Mutating a nanobody against a C-type lectin domain

The target is a C-type lectin domain-containing protein from Percomorphaceae.

Target sequence: FRYFGTFRTWARAERDCLSLGAQLASVHSFLEHHQIQNLISESGGGNQETWIGASDAEENSIWFWSDGTIFQFTSWCGGQPNNAGGKQSCVVMNHSVNACWNDEQCTASRPYVCVKKR

Starting binder, numbered sequentially rather than by an antibody scheme: QVQLQESGGGLVQAGGSLRLSCAASGNTSNINVTGWYRQAPGKERELVASITSGGSTYYADSVKGRFTISRDNAKNTVYLQMNSLKPEDTAVYYCAALISYYDPDDGWYGEYEEYWGQGTQVTVSS

Computed backbone of the complex, before any changes:
């Protein structure tokens, strides 16, 4: 896992991760969620909303991880996902003080976390 | 490998206190997060609290202000101090640890591995 403070759209963030032999991070437990939040904070990201590898762009409300792992664990903020404006198909973490998840337009620019699969 | 040993569970009256301990042994230098979960009869397992190697803490809303998680690095032990206990706190409490190796040569953390203890019973009588 590694944090990148460069602002990218979701797709460009995934491509940057792929160029490093990585993918946008998937999250599968509360402990993983807490560690990724801590990684962002220690890397100088503070409370900045940060891309993770979840998307429902192919079919609304059908979420998947870009790394192909099963989408089961979630940490949504209250009332999320809401697909505000009908165009929010990508996921940020650090949406609020609890570092919870929010759906966001995939064309928004955010920093991101990559994970290497070995 | 990492092994986790819970201790400190037992029977306590409502309003009382207990301190749970999670002692880690084995390759403990790469523990990134340690957490406490609980599972009451007929309920799903829930996260209670967690603490990172850097000292960042999380608490479930149901235990905020009553429970405190802490770590003693010299003993490789994580504690859960449980105060103002209620009958609804009755559960088996599990320690879990998240491990990832940091590679300083490339600046990446490896994939996470998660290890679990055997559980300790906490019973709060009314």
């Amino acid at each position: 896992f590694r944090y990148f403070g460069t602002f990218r759209t979701w797709a460009r963030a995934e491509r940057d991760c792929l160029s490093l032999g990585a993918q946008l991070a998937s999250v599968h437990s509360f402990l993983e969620h807490h560690q990724i939040q801590n990684l962002i904070s220690e890397s100088g990201g503070g409370n900045q909303e940060t891309w993770i590898g979840a998307s429902d762009a192919e079919e609304n409300s059908i979420w998947f991880w870009s790394d192909g792992t099963i989408f089961q664990f979630t940490s949504w903020c209250g009332g999320q996902p809401n697909n505000a404006g009908g165009k929010q198909s990508c996921v940020v973490m650090n949406h609020s003080v609890n570092a919870c998840w929010n759906d966001e337009q995939c064309t928004a620019s955010r920093p991101y976390v990559c994970v290497k699969k070995r | 490998q990492v092994q986790l040993q819970e201790s400190g569970g037992g029977l306590v009256q409502a309003g009382g206190s207990l301190r749970l301990s999670c002692a880690a042994s084995g390759n403990t230098s790469n523990i990134n997060v340690t957490g406490w979960y609980r599972q009451a009869p007929g309920k799903e397992r829930e996260l209670v609290a967690s603490i990172t190697s850097g000292g960042s803490t999380y608490y479930a809303d149901s235990v905020k202000g009553r429970f405190t998680i802490s770590r003693d690095n010299a003993k490789n032990t994580v504690y859960l101090q449980m105060n103002s206990l209620k009958p609804e706190d009755t559960a088996v409490y599990y320690c879990a640890a998240l491990i990832s190796y940091y590679d300083p040569d490339d600046g990446w953390y490896g994939e996470y591995e998660e290890y679990w203890g055997q559980g300790t019973q906490v019973t709060v009588s009314s």

Every structure here is modeled, and every effect on binding is a prediction, not a measurement.

Problem: Relative to the starting design, would phenylalanine in place of Leu98 be expected to raise or lower binding?

Solution: Lower it sharply, most likely. Leu98, in the binder's CDR3, rests against the target's helical Leu31, Glu32 and Gln35. With phenylalanine, no reliable bound arrangement emerges. Both side chains are hydrophobic, so the trouble is probably fitting a larger, rigid ring there. Leucine stays.

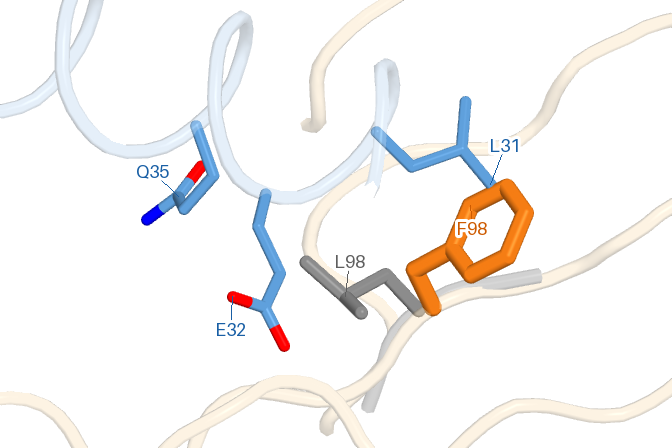
Phenylalanine (new, orange) in place of Leu98 (old, gray), laid onto the earlier pose beside target Leu31, Glu32 and Gln35 (blue). Throughout, dashed lines are the polar contacts of just the one model drawn; the discussion ignores those that don't recur across predictions.

Problem: What is your best estimate of whether asparagine in place of the binder's Gly35 strengthens, weakens or preserves binding?

Solution: Weakens it greatly, by this estimate. This CDR1 glycine only grazes target Leu31, and the variant has no convincing placement on the target. A polar side chain may crowd that leucine or disturb the nanobody's own packing. Glycine stays.

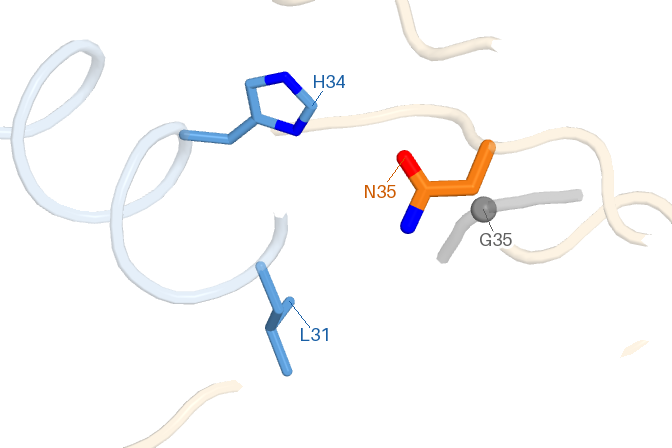
Asparagine in place of Gly35, with target Leu31 and His34.

Problem: Is the variant with tyrosine in place of Asn32 predicted to bind more tightly than the running best?

Solution: No; predicted binding is much weaker. Asn32, in CDR1, lies against target Gln35, whereas the tyrosine variant cannot be docked with confidence. The site may lack room for an aromatic ring. The starting design remains the running best.

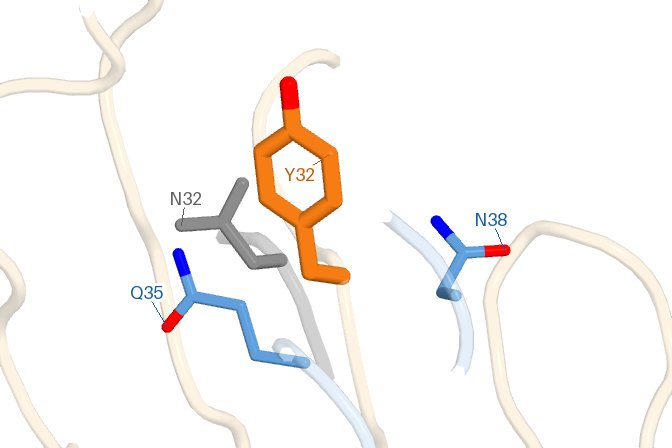
Tyrosine in place of Asn32, with target Gln35 and Asn38.

Problem: Would the variant with histidine in place of Thr52 be preferred over the running best for engaging the target?

Solution: Yes, it is predicted to bind better. Thr52, in CDR2, touches target His34 and Asn38. Histidine keeps those contacts and also reaches Gln35, packing against it and forming a hydrogen bond. The binder's Ser56 gains a hydrogen bond to Asn38. A longer side chain that can donate and accept hydrogen bonds seems to suit this polar stretch of helix. His52 is carried forward.

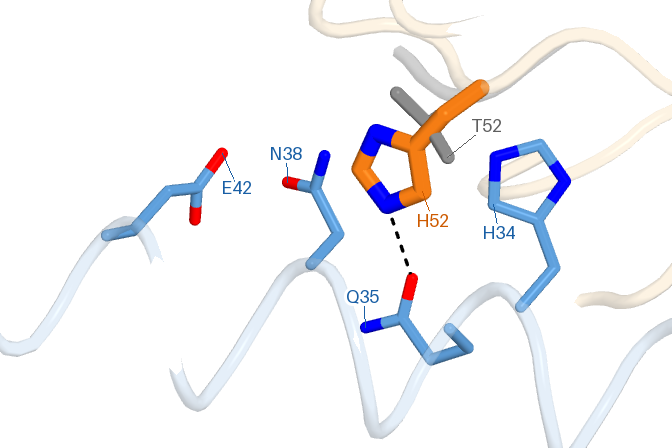
Histidine in place of Thr52, with target His34, Gln35, Asn38 and Glu42.

Problem: Sort valine in place of Tyr109 into one of three predicted bins: stronger binder, weaker binder, or no change.

Solution: Weaker binder, as modeled. Tyr109, in CDR3, makes a backbone-to-backbone hydrogen bond with target Phe1 and leans on Leu39. Valine keeps the bond but loses Leu39, presumably because it is too short. The binder's Ser56 also loses its bond to Asn38, and its Glu111 loses touch with target Lys117. Tyrosine stays.

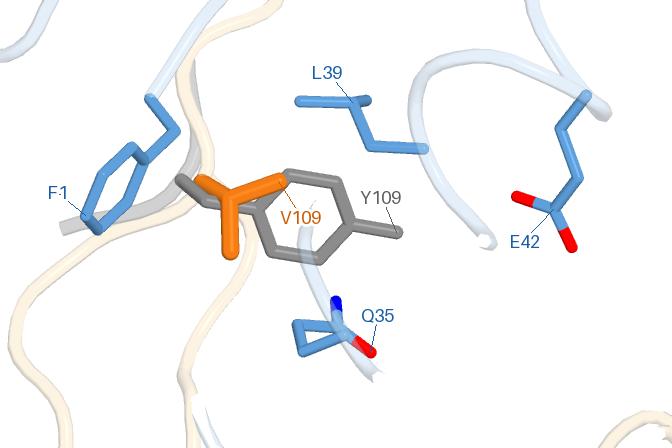
Valine in place of Tyr109, with target Phe1, Gln35, Leu39 and Glu42.

Problem: With methionine in place of Ser50, serine in place of Ile51, arginine in place of Leu98 and tyrosine in place of Gly110, is the binder expected to bind worse?

Solution: Yes, far worse in the prediction. In the running best, Ser50 hydrogen-bonds to target His34 and Leu98 sits on Leu31, Glu32 and Gln35, while Ile51 and Gly110 merely brush His34 and Phe1, respectively. The variant finds no dependable binding position. Methionine removes a bonding hydroxyl and arginine puts a charge beside Leu31, but no single mutation can be blamed. None is kept.

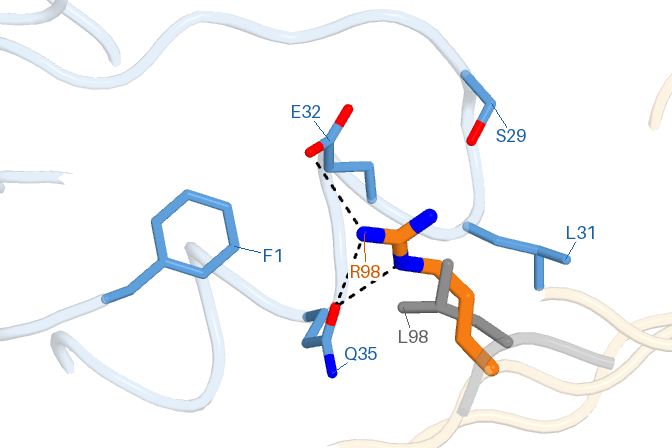
Arginine in place of Leu98, with target Phe1, Ser29, Leu31, Glu32 and Gln35.

Problem: Would tryptophan in place of Gly107, together with glutamine in place of Tyr112, be expected to raise or lower binding relative to the running best?

Solution: Raise it, most likely. Both lie in CDR3. Gly107 hardly meets target Phe1 and Arg2, whereas tryptophan lies against Arg2. Tyr112 contacts Phe1, Glu32 and Gln35, and glutamine retains only Phe1.

Elsewhere, the binder's Ser100 gains a hydrogen bond to Gln35 while His52 lets go of that residue, and binder Tyr37 gains contact with target Phe30 as Tyr58 loses it. The smaller glutamine may let the loop settle differently around Gln35, though the credit cannot be divided. Both mutations are carried forward.

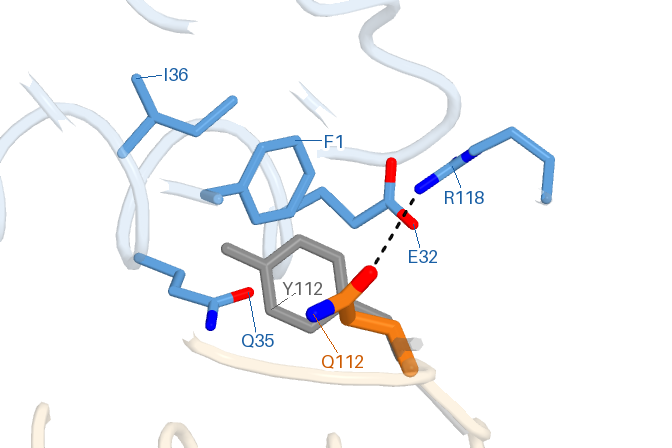
Glutamine in place of Tyr112, with target Phe1, Glu32, Gln35, Ile36 and Arg118.

Problem: By your best estimate, does asparagine in place of Glu111 strengthen, weaken or preserve binding?

Solution: Strengthens it, by this estimate. Neither side chain at this CDR3 position holds a lasting contact with the target, so the contacts do not explain the gain. Removing a negative charge or altering the loop's preferred shape might contribute. Asn111 joins the running best.

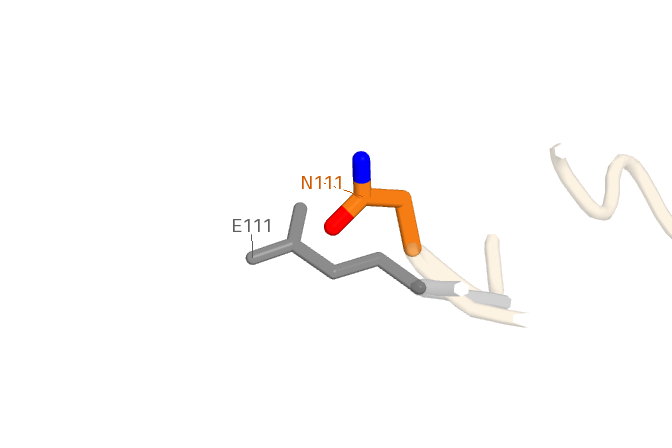
Asparagine in place of Glu111, with no target residue close enough to draw.

Problem: Does the variant with leucine in place of Ile99 bind more tightly, as modeled, than the running best?

Solution: No, predicted binding is essentially unchanged. This CDR3 position has no persistent target contact with either residue, and the two are alike in size and hydrophobicity. The running best keeps isoleucine.

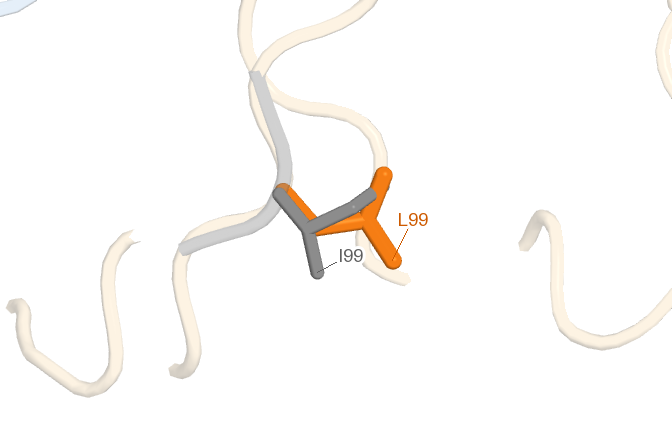
Leucine in place of Ile99, with no target residue close enough to draw.

Problem: Would the variant with phenylalanine in place of Trp108 be preferred over the running best?

Solution: No; neither is predicted to bind better. Trp108, in CDR3, spreads across target Phe1, Arg2, Leu20, Ala22, Cys114, Val115 and Lys116. Phenylalanine is modeled against Phe1 alone, with a new backbone-to-backbone hydrogen bond to it. The contacts do not explain why giving up so much surface costs so little. Tryptophan stays.

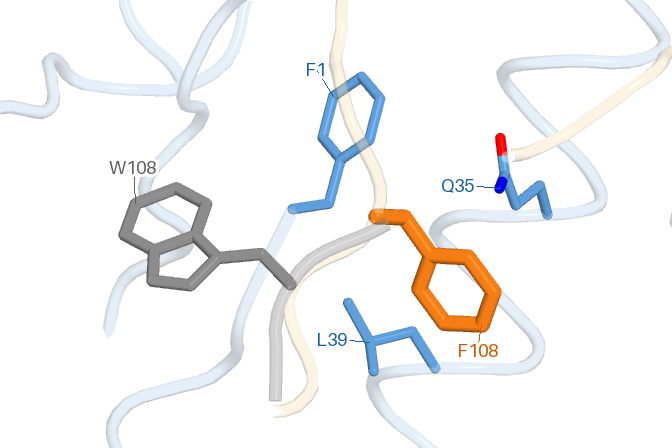
Phenylalanine in place of Trp108, with the old binder laid onto the new pose near target Phe1, Gln35 and Leu39.

Problem: Where does asparagine in place of His52 fall in the predictions: stronger binder, weaker binder, or no change?

Solution: Weaker binder, by a large predicted margin. His52 now packs against target His34 and Asn38 and hydrogen-bonds to Asn38. With asparagine, no trustworthy complex forms in the model. Hydrogen-bonding ability alone is apparently not enough. Since the small threonine did support a complex earlier, shape probably matters beyond size. Histidine stays.

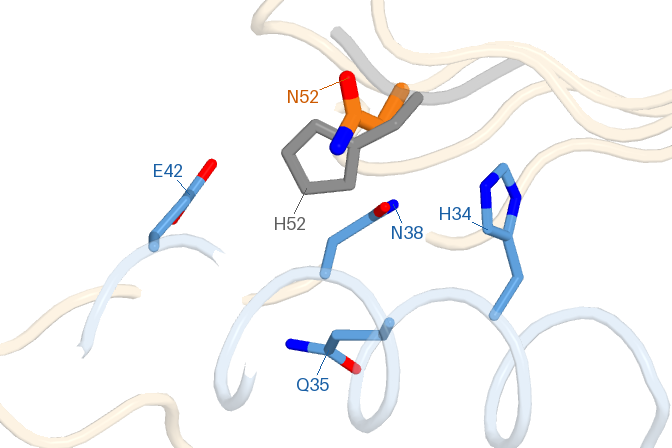
Asparagine in place of His52, with target His34, Gln35, Asn38 and Glu42.

Problem: With asparagine in place of Ser56, leucine in place of Ile99, glycine in place of Trp107 and leucine in place of Gly110, is the binder expected to bind worse?

Solution: No, better, by prediction. In CDR2, Asn56 keeps serine's backbone hydrogen bond to target His34 and the bond to Asn38, but drops the side-chain bond to His34. Leu99 remains without steady contact, and position 107 only skims Phe1 and Arg2 with either residue. Gly110 scarcely reaches Phe1, whereas leucine lies against target Lys116, and the binder's Tyr109 gains packing on Phe1.

Leucine against the lysine's hydrocarbon stem is a plausible source of the gain, but it is not tested alone. The result also suggests that Trp107 is dispensable. All four mutations are carried forward.

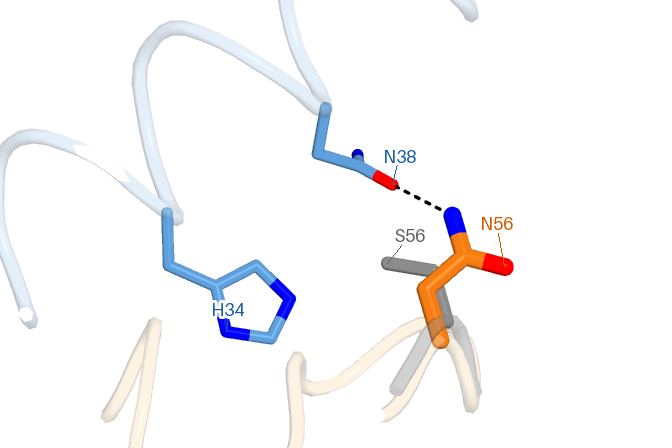
Asparagine in place of Ser56, with target His34 and Asn38.

Problem: Would aspartate in place of Ser50, isoleucine in place of His52, glutamine in place of Asn56 and isoleucine in place of Asp106 together be expected to raise or lower binding?

Solution: Lower it steeply, most likely. Ser50, His52 and Asn56 supply CDR2's hydrogen bonds to target His34 and Asn38, and Asp106 makes a backbone hydrogen bond to Arg2. The variant has no credible docked position. Changing charge, polarity and length at once plausibly breaks the CDR2 network, though the individual effects are unknown. None is kept.

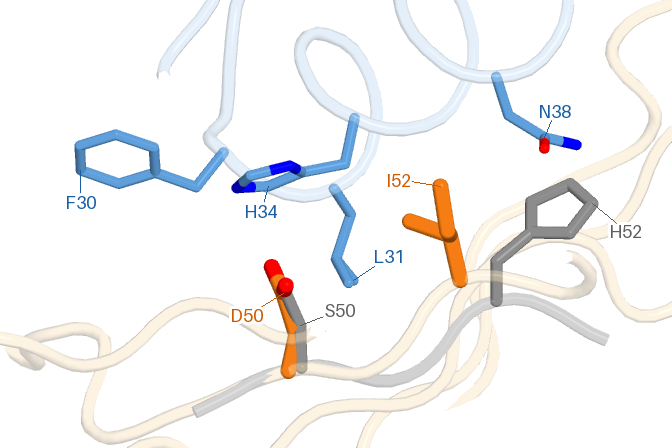
Isoleucine in place of His52 and aspartate in place of Ser50, with target Phe30, Leu31, His34 and Asn38.

Problem: In the current running best, would you estimate that phenylalanine in place of Trp108 strengthens, weakens or preserves binding?

Solution: Preserves it, by this estimate. This time phenylalanine occupies the same patch as tryptophan, touching target Phe1, Arg2, Phe4, Ala22, Cys114, Val115 and Lys116 and missing only Leu20. The binder's Tyr109 loses its packing on Phe1. A smaller aromatic ring appears sufficient but offers no advantage, so Trp108 stays.

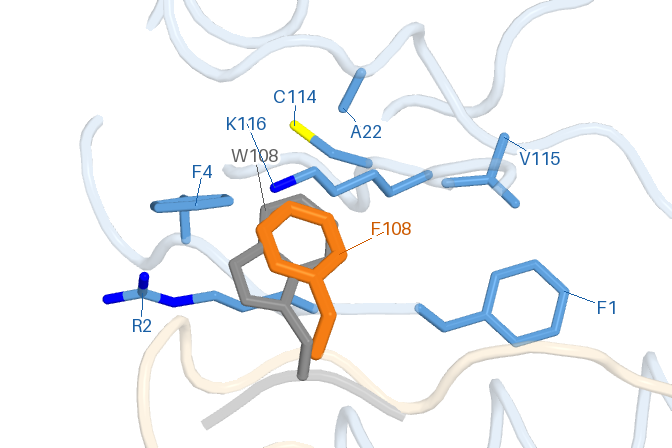
Phenylalanine in place of Trp108, with target Phe1, Arg2, Phe4, Ala22, Cys114, Val115 and Lys116.

Problem: Is the variant with phenylalanine in place of Asn32 predicted to bind more tightly than the running best?

Solution: No; predicted binding is far weaker. Asn32 sits against target Gln35, which phenylalanine only just touches. In CDR3, Tyr109 loses its packing on Phe1 and Leu110 leaves Lys116. Together with the tyrosine trial, this suggests that a bulky ring here disturbs how the whole binder sits. Asparagine stays.

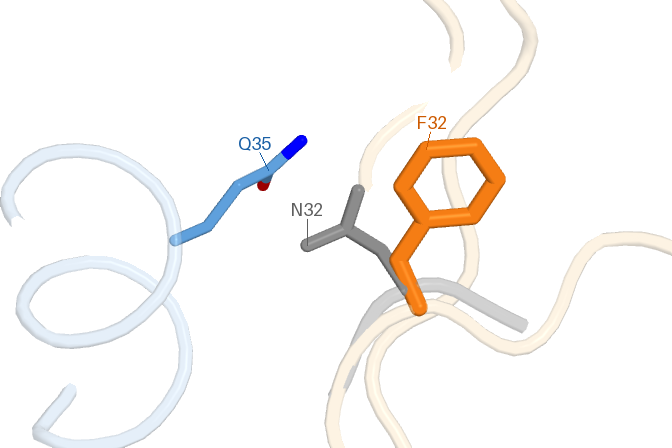
Phenylalanine in place of Asn32, with target Gln35.

The best design overall comes from the twelfth trial and differs from the start by His52, Asn56, Leu99, Leu110, Asn111 and Gln112. Its interface is modeled with confidence, and it is predicted to bind far better than the starting design.

Final sequence: QVQLQESGGGLVQAGGSLRLSCAASGNTSNINVTGWYRQAPGKERELVASIHSGGNTYYADSVKGRFTISRDNAKNTVYLQMNSLKPEDTAVYYCAALLSYYDPDDGWYLNQEEYWGQGTQVTVSS

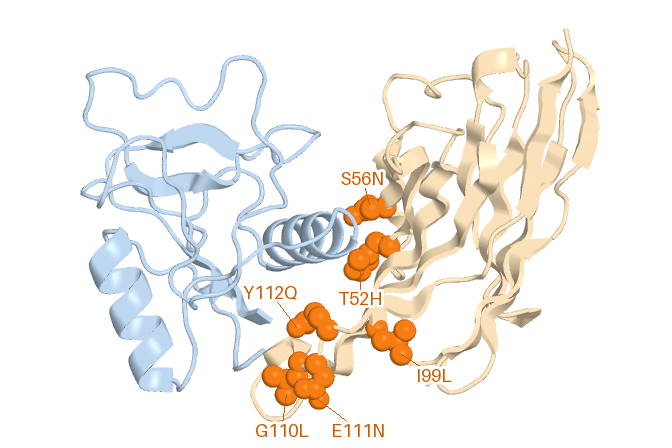
The whole final complex, with the target pale blue, the binder pale orange and the side chains that differ from the start as orange spheres.

Against the target's His34 and Asn38, the predictions favor hydrogen-bonding residues in CDR2: serine at binder position 50, histidine at 52, and asparagine or serine at 56. Around target Leu31, Glu32 and Gln35, they favor leucine at 98, asparagine at 32 and glycine at 35. The binder's Val33, Tyr37, Leu47, Ser100 and Glu114 also contact this region, but are never varied.

On the patch around target Phe1, Arg2 and Lys116, the predictions accept either tryptophan or phenylalanine at binder position 108, and favor a tyrosine at 109 that reaches Leu39. Backbone hydrogen bonds from Asp106 and Tyr109 tie the loop to the target's strand. Asparagine is preferred to glutamate at 111, while Leu110 and Gln112 have support only in combination with other mutations. The predictions argue against aromatic rings at 32 and 98, asparagine at 35 or 52, and shortening 109 to valine.